The target was a DUF2188 domain-containing protein from an unclassified Rhodanobacter.

Target sequence (possibly a single domain of the protein): MSVVFTIKEESNGLWGVYRDCELLIKQLTAAAAIKDGRELARLIHGQSGEAVTVALETPYSSILLARYAKPAPMLKLVAA

Starting nanobody (numbered sequentially, like the target): QVKLQESGGGLVQPGESLTLSCAVSVRNAIILGEGWYRQAPGKQREMVASITLGGSTNYLDSVKGRFTVSRDNTKNTVKLQMNSLKPEDTAIYYCNADLLSPATLGDYWGQGTQVTVSS

Computed backbone of the complex, before any changes:
């Protein structure tokens, strides 16, 4: 399972950090939202070991900012 | 469990300084942001200062330049330095924290500390 954090501009020109549809950190500049979103993703990945991504969303596209991969399972070593 | 405890309030003269501290005790959660709110008698609670996970700060316009919020991540302590205090700053000051646990996002408050600036 992977966790996705999204950085989006809210109304009035301020930015927020979301998980799914839930706003977690609000009223940020774009630079602050990127910084906070990347730090949060790093902390969550370190705590859970789950794959985590952070994306900047614009009206037209989604830009990957960071990806933390899940460790490879040991079962691949025995499948030969 | 989550516990927020304020300290540092008191009675001061106009123009003096106080430093408020908030000790935040948490387990299995990430502090997304912390802040200070105040409430004077008969008024609504208002945000005074906030600081995010990444260190971004925000201030009530009337305290900008006089108050400074800071955080010590090694001690999970947030502080509010209040300089050039005015009678209008008299209020109960509350520490607030937004916490993210694996299951929930929670908003937590301390019990409050009184700051009185004599007129």
């Amino acid at each position: 399972m992977s966790v996705v954090f999204t950085i989006k501009e809210e109304s009035n020109g301020l930015w927020g950090v979301y998980r799914d549809c839930e706003l977690l950190i609000k009223q940020l500049t774009a630079a602050a939202a990127i910084k906070d979103g990347r730090e949060l993703a790093r902390l969550i990945h370190g705590q859970s070991g789950e794959a985590v991504t952070v994306a900047l969303e614009t009206p037209y596209s989604s830009i990957l900012l960071a990806r933390y991969a899940k460790p490879a399972p040991m079962l691949k070593l025995v499948a030969a | 469990q989550v516990k927020l405890q304020e300290s540092g309030g008191g009675l001061v003269q106009p123009g003096e300084s106080l430093t408020l501290s908030c000790a935040v005790s948490v387990r299995n959660a990430i502090i997304l942001g912390e802040g200070w709110y105040r409430q004077a008698p008969g008024k609504q609670r208002e945000m005074v200062a906030s600081i995010t996970l990444g260190g971004s700060t925000n201030y009530l316009d009337s305290v900008k330049g006089r108050f400074t919020v800071s955080r010590d991540n090694t001690k999970n302590t947030v502080k509010l330095q209040m300089n050039s205090l005015k009678p209008e700053d008299t209020a109960i000051y509350y520490c607030n924290a937004d916490l993210l646990s694996p299951a929930t996002l929670g908003d937590y408050w301390g019990q409050g500390t009184q700051v009185t600036v004599s007129s």

All structures and binding effects described here are computed estimates and would need to be confirmed by experiment.

The first mutant combined G54F in CDR2 with L105F in CDR3, and the model indicated essentially unaltered binding relative to the starting design. Binder G54 had formed backbone hydrogen bonds to K35 and D36 on a target helix. F54 kept the bond to K35 and packed against target I25, D36, E39 and L40, while F105 met the same strand residues as the leucine, E22 and L24. The pose shifted, bringing binder S56 into a hydrogen bond with D36 but separating binder I30 from target L40 and I44. Gains and losses may have cancelled, and the starting design remained the running best.

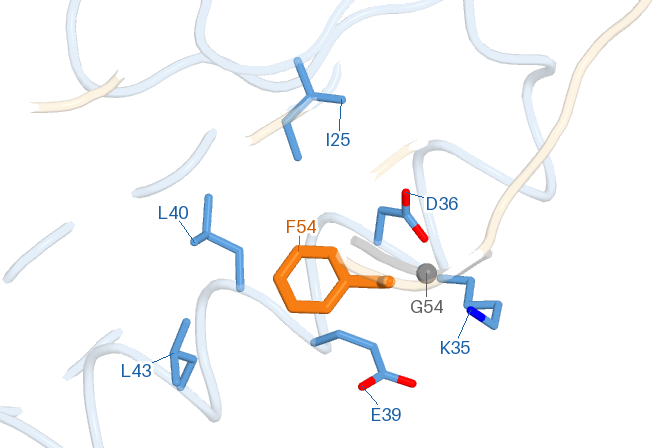
G54F beside target I25, K35, D36, E39 and L40, with the old side chain in gray, the new one in orange and target residues in blue. Only one of the repeated predictions is pictured each time, with dashes for its possible hydrogen bonds; a bond that most other predictions lack is treated as absent in the text.

Between the running best and a mutant carrying G54I in CDR2 with S101G and L105V in CDR3, the predicted better binder was the running best, by a wide margin. No reliable bound arrangement emerged. A β-branched isoleucine may suit the backbone at position 54 poorly, and valine has less reach toward target E22 and L24. Binder S101 had only grazed target R19.

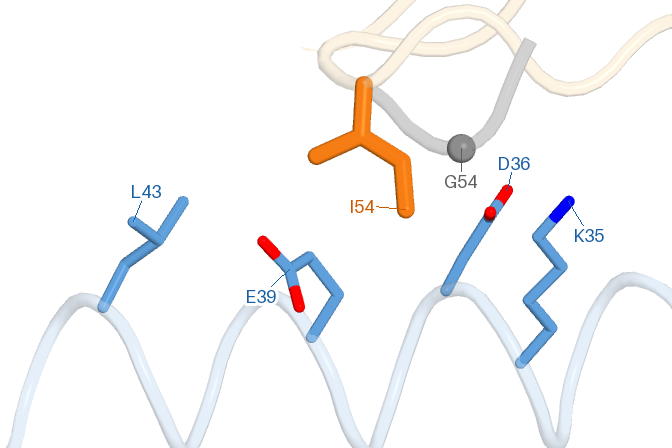
G54I with target K35, D36, E39 and L43.

The mutant with L53R in CDR2 and L105F was compared with the running best, and its predicted binding was much worse. It could not be placed confidently on the target. Binder L53 had rested on helix residues E39, L40 and L43. Since L105F had appeared in a tolerated mutant, the likelier cause was a charged arginine on this largely nonpolar patch.

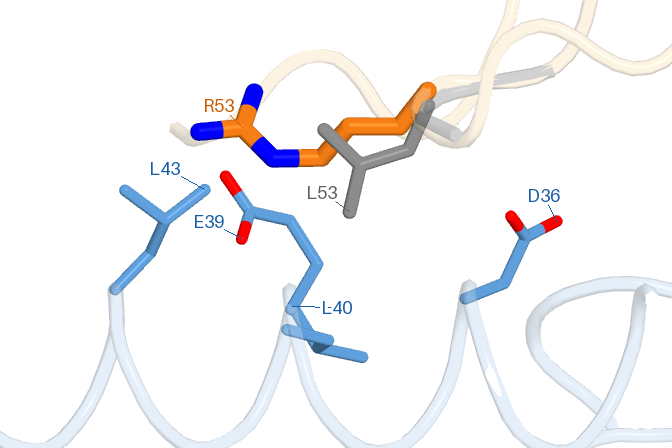
L53R, overlaid on the earlier design's pose, with target D36, E39, L40 and L43.

With L32A in CDR1 and S101G, the nanobody was predicted to be a far weaker binder than the running best, and its placement was uncertain. Binder L32 had bridged target strand residues L24 and I25 and helix residue L40. Alanine is probably too short to span them, although the glycine may also have contributed.

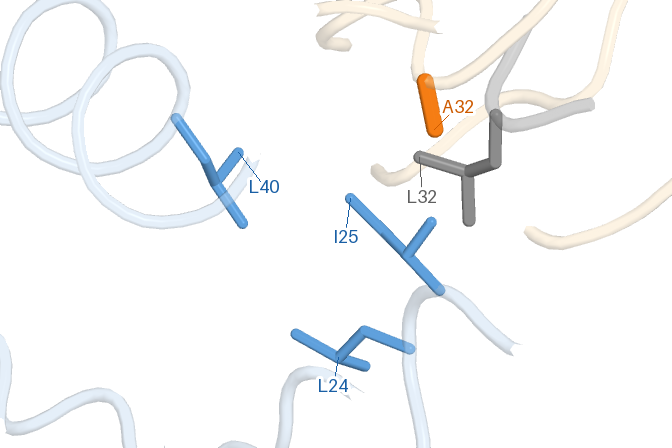
L32A with target L24, I25 and L40.

Given L32H and S101L, predicted binding dropped sharply, and the model settled on no dependable complex. Histidine would put a polar ring among the aliphatic target side chains that L32 had contacted. Its effect could not be separated from that of the bulkier leucine near target R19.

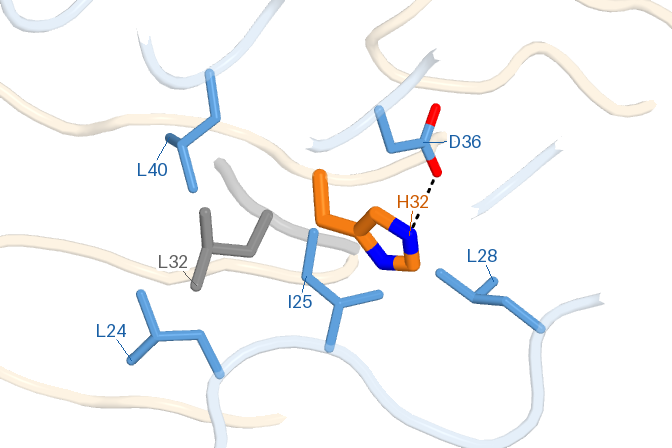
L32H with target L24, I25, L28, D36 and L40.

For L32M together with L53M, the model indicated impaired binding, though less severely than for the preceding mutant. The bound position was again unclear. Both mutations preserved hydrophobicity, which suggested that at least one of these sites, both adjoining target L40, favored the branched, less flexible shape of leucine.

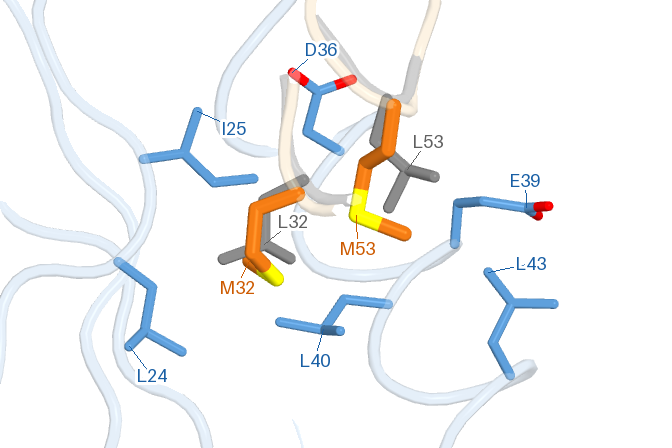
L32M and L53M with target L24, I25, E39, L40 and L43.

Of the running best and a mutant bearing I30S in CDR1 with T52K and G54N in CDR2, the running best was expected to bind far better. The mutant had no well-defined pose. Binder I30 had covered target L40, L43 and I44, and binder T52 had packed on I25 and hydrogen-bonded to D36. Lysine could in principle pair with D36 but may be too long for this site. No single mutation could be blamed.

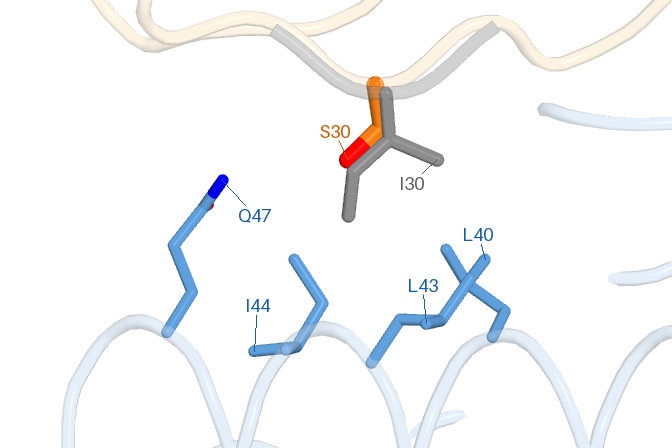
I30S, overlaid on the earlier design's pose, with target L40, L43, I44 and Q47.

A mutant carrying L53N and G54R in CDR2 and L100W in CDR3 was assessed next, and its computed binding was much worse. It yielded no trustworthy complex. Asparagine removed a hydrophobic partner of target L40 and L43, arginine placed a positive charge near K35, and tryptophan added bulk where L100 had met target L24. Any of these could have been responsible.

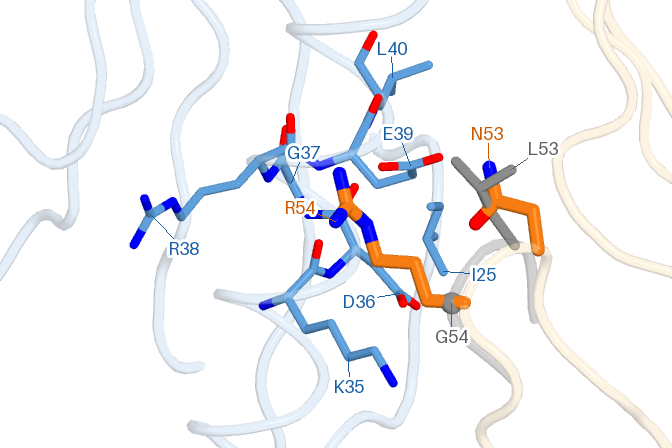
L53N and G54R, overlaid on the earlier design's pose, with target residues including K35, D36, E39 and L40.

The L32Y and L100F mutant was predicted to be a much weaker binder than the running best, with no convincing docked position. Both leucines had packed against target L24, and aromatic rings may have crowded that surface. Every replacement of L32 had thus accompanied a predicted loss, though always alongside another mutation.

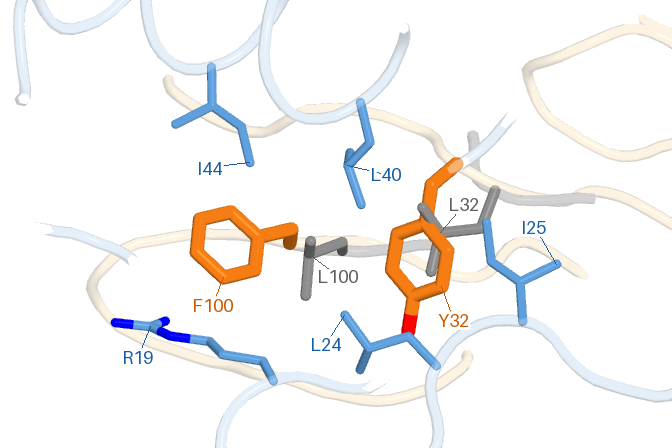
L32Y and L100F with target R19, L24, I25, L40 and I44.

With L99I and A103G in CDR3, predicted binding stayed about level. Neither position made steady contact with the target before or after mutation, which probably explained the tolerance, although binder L105 lost its contact with target E22. The starting design remained the running best.

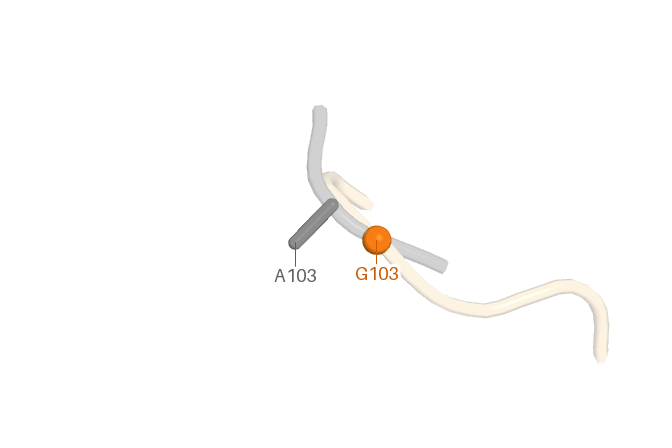
A103G, with no target residue close enough to be drawn.

For the combination of I30T in CDR1, N58R in CDR2 and L105F in CDR3, the model indicated improved binding. T30 exchanged the isoleucine's hydrophobic packing for a hydrogen bond to target Q47. Binder N58 had made no steady contact, whereas the longer arginine hydrogen-bonded to strand residue Q27. F105 still lay against target E22 and L24, and binder L100 gained packing on R19. The new polar contacts plausibly helped, but no mutation was isolated. All three were carried forward in the new running best.

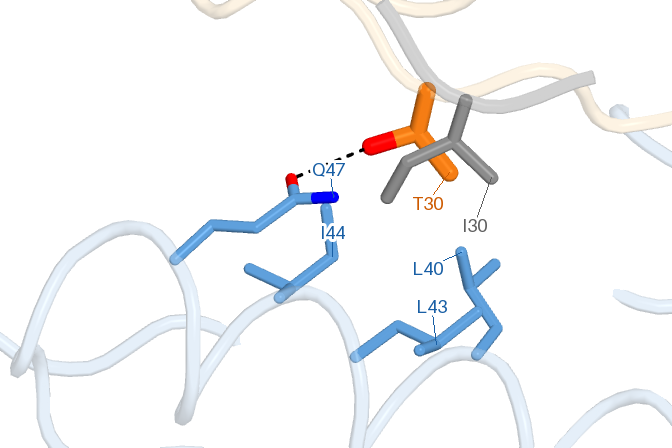
I30T with target L40, L43, I44 and Q47.

Between this running best and its S101G mutant, the running best was by far the better predicted binder. The backbone of binder S101 had been hydrogen-bonded to target R19, whereas G101 made no steady contact. Packing of binder L100 on R19 and of F105 on L24 also disappeared. Glycine retains the backbone groups needed for that bond, so the likely cause was a more flexible CDR3. This mutation might also have contributed to the earlier losses in which it took part.

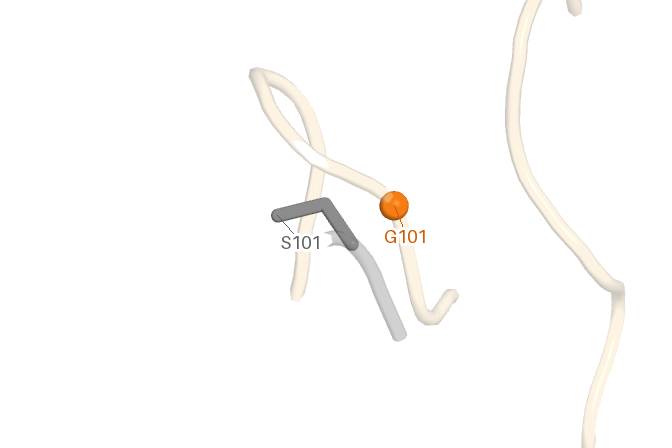
S101G, with no target residue close enough to be drawn.

The mutant with G54N in CDR2 and P102Q and F105I in CDR3 was set against the running best, and its modelled binding was far worse. Its position on the target was unresolved. Binder P102 had hardly contacted target R19, but the proline may have stiffened the loop. Isoleucine also offered E22 and L24 less surface than phenylalanine, and asparagine may have disturbed the backbone bonds to K35 and D36.

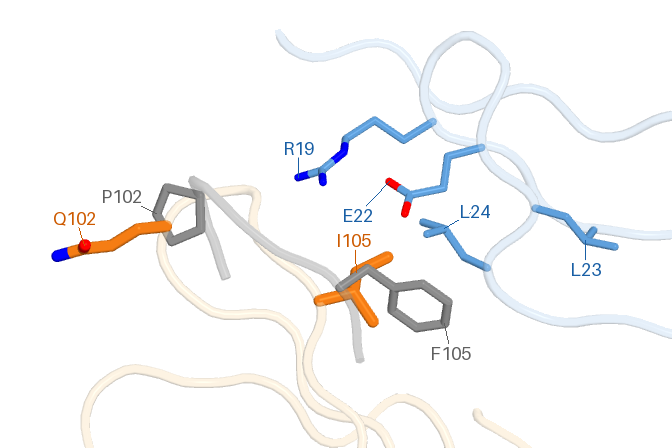
P102Q and F105I, overlaid on the earlier design's pose, with target R19, E22, L23 and L24.

Carrying G54F in CDR2 and D107E in CDR3, the nanobody was predicted to be a stronger binder than the running best. F54 again packed on target I25, D36, E39 and L40 and kept its backbone bond to K35. Binder D107 had made no steady contact, but the longer glutamate formed a salt bridge with target K26. As the pose shifted, binder D98 also paired with K26 and S56 bonded to D36, while the binder's T30 lost Q47, L32 lost L40 and L53 lost E39. Because G54F had earlier been part of a neutral mutant, the gain may have depended on E107 or on the changed background. Both mutations were carried forward.

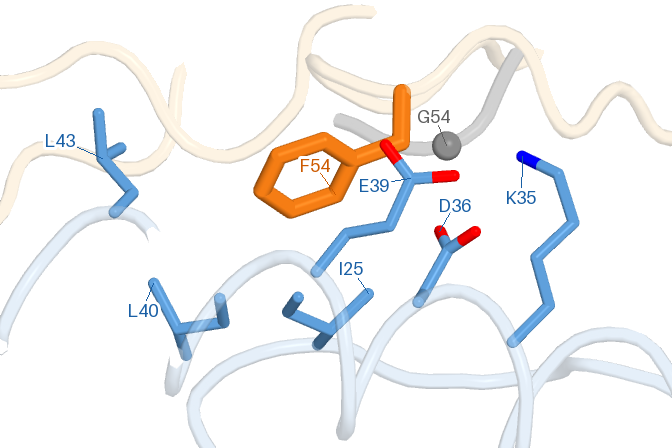
G54F with target I25, K35, D36, E39, L40 and L43.

Given N28D in CDR1, computed binding held roughly steady. Neither residue engaged the target consistently, so the added charge apparently had no partner to attract or repel. The mutation was not retained.

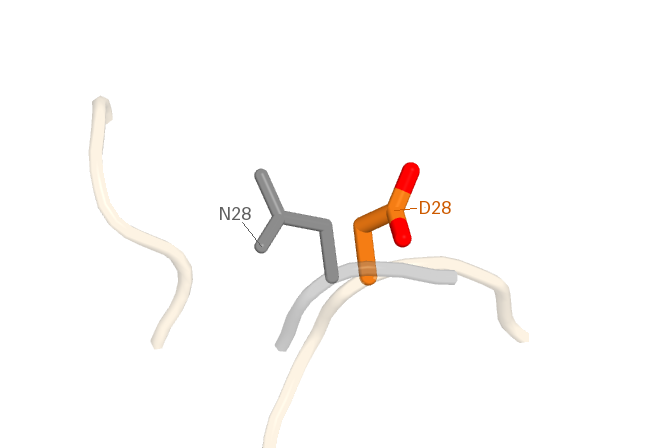
N28D, with no target residue close enough to be drawn.

For G33T in CDR1, the model indicated improved binding. The glycine had made no steady contact, and the threonine only brushed target I25. Neighboring binder L32 regained its packing on target L40, whereas T52 and F54 lost I25 and the salt bridge from D98 to K26 disappeared. These contacts did not clearly explain the gain, though threonine may have steadied the backbone beside L32. This mutant became the running best.

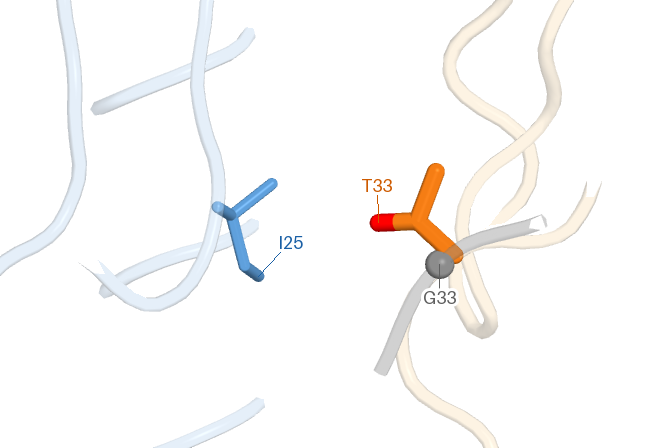
G33T with target I25.

Of the running best and its S56H mutant in CDR2, the running best was expected to bind much more strongly. Like the serine, H56 hydrogen-bonded to target D36, and it added packing on L28 and A32. Some contacts with target I25 and R19 also returned. However, hydrogen bonds were lost from binder T52 to D36, from the F54 backbone to K35, and from R58 to the Q27 backbone. The larger ring probably displaced CDR2, at a cost that the extra packing did not offset.

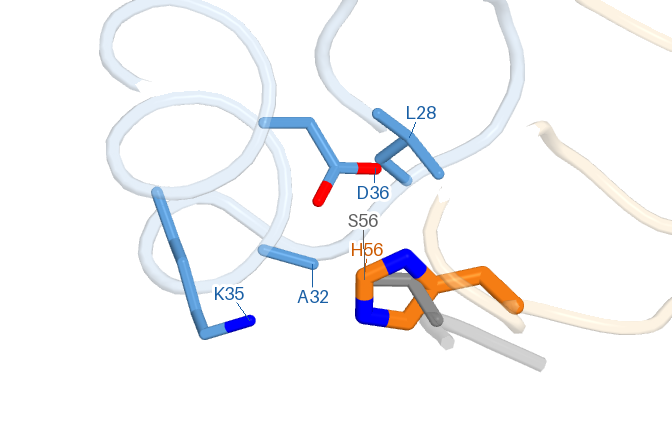
S56H with target L28, A32, K35 and D36.

The T30I reversion in CDR1 was compared with the running best, and its predicted binding was about equivalent. Binder T30 by then made only glancing contact with target L43 and Q47. Isoleucine packed on L43, and binder L32 gained contact with I25, without evident benefit. Position 30 therefore appeared peripheral in this pose, and threonine was kept.

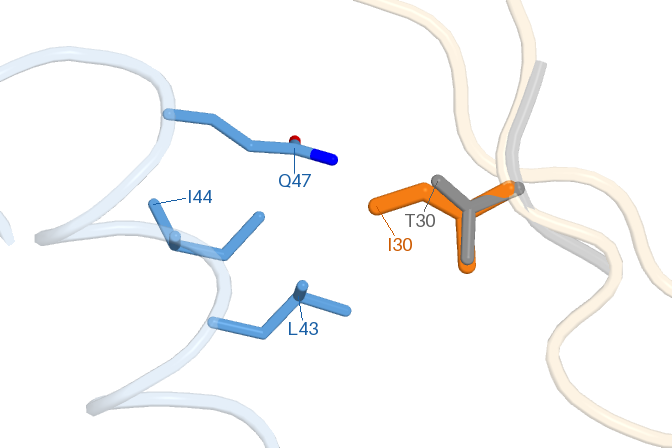
T30I with target L43, I44 and Q47.

The mutant with R58W in CDR2 and F105Y in CDR3 was predicted to be a far weaker binder than the running best. Binder R58 had packed on target Q27 and hydrogen-bonded to its backbone, whereas tryptophan only skimmed Q27 and L14, although binder M47 gained packing on Q27. Y105 kept the contacts with E22 and L24. The lost arginine bond was the more apparent explanation, but a penalty from the tyrosine hydroxyl could not be excluded.

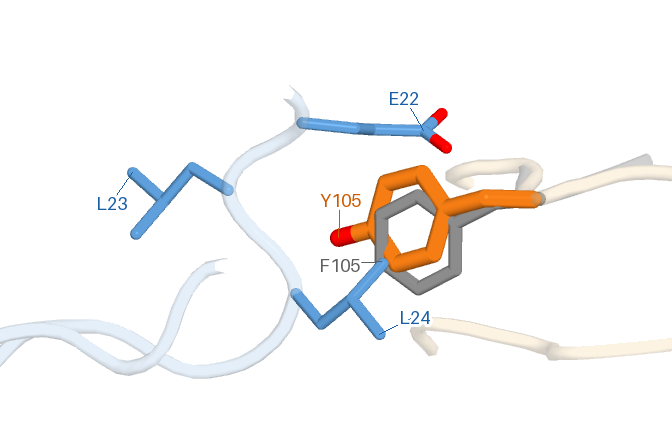
F105Y with target E22, L23 and L24.

The best design overall carried I30T, G33T, G54F, N58R, L105F and D107E. It was predicted to bind far better than the starting nanobody, with a confidently modelled interface.

Final sequence: QVKLQESGGGLVQPGESLTLSCAVSVRNATILTEGWYRQAPGKQREMVASITLFGSTRYLDSVKGRFTVSRDNTKNTVKLQMNSLKPEDTAIYYCNADLLSPATFGEYWGQGTQVTVSS

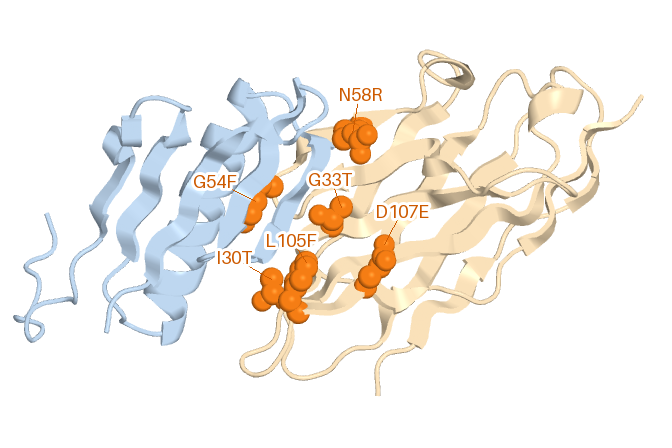
The final complex, with the target in pale blue, the binder in pale orange and side chains that differ from the start as orange spheres.

Taken together, the predictions favored a binder that covered the nonpolar surface between the target's strand and helix and anchored CDR2 through hydrogen bonds. Hydrophobic packing came from binder L32 on target L24 and L40, F54 on D36, E39 and L40, and F105 on E22 and L24. The polar anchors were the small hydroxyl side chains of T52 and S56 at target D36, the backbone of position 54 at K35, and the long R58 side chain at the Q27 backbone. Threonine was preferred to glycine at position 33, and glutamate at 107, within reach of target K26, accompanied a gain. Positions 28, 30, 99 and 103 tolerated the mutations seen in neutral mutants. The clearest things to avoid were glycine at 101 and a bulky ring such as histidine at 56. On evidence from combined mutations only, the predictions also disfavored replacing L32 or L53, placing aromatic residues at 58 or 100, and shrinking the side chain at 105 to valine or isoleucine.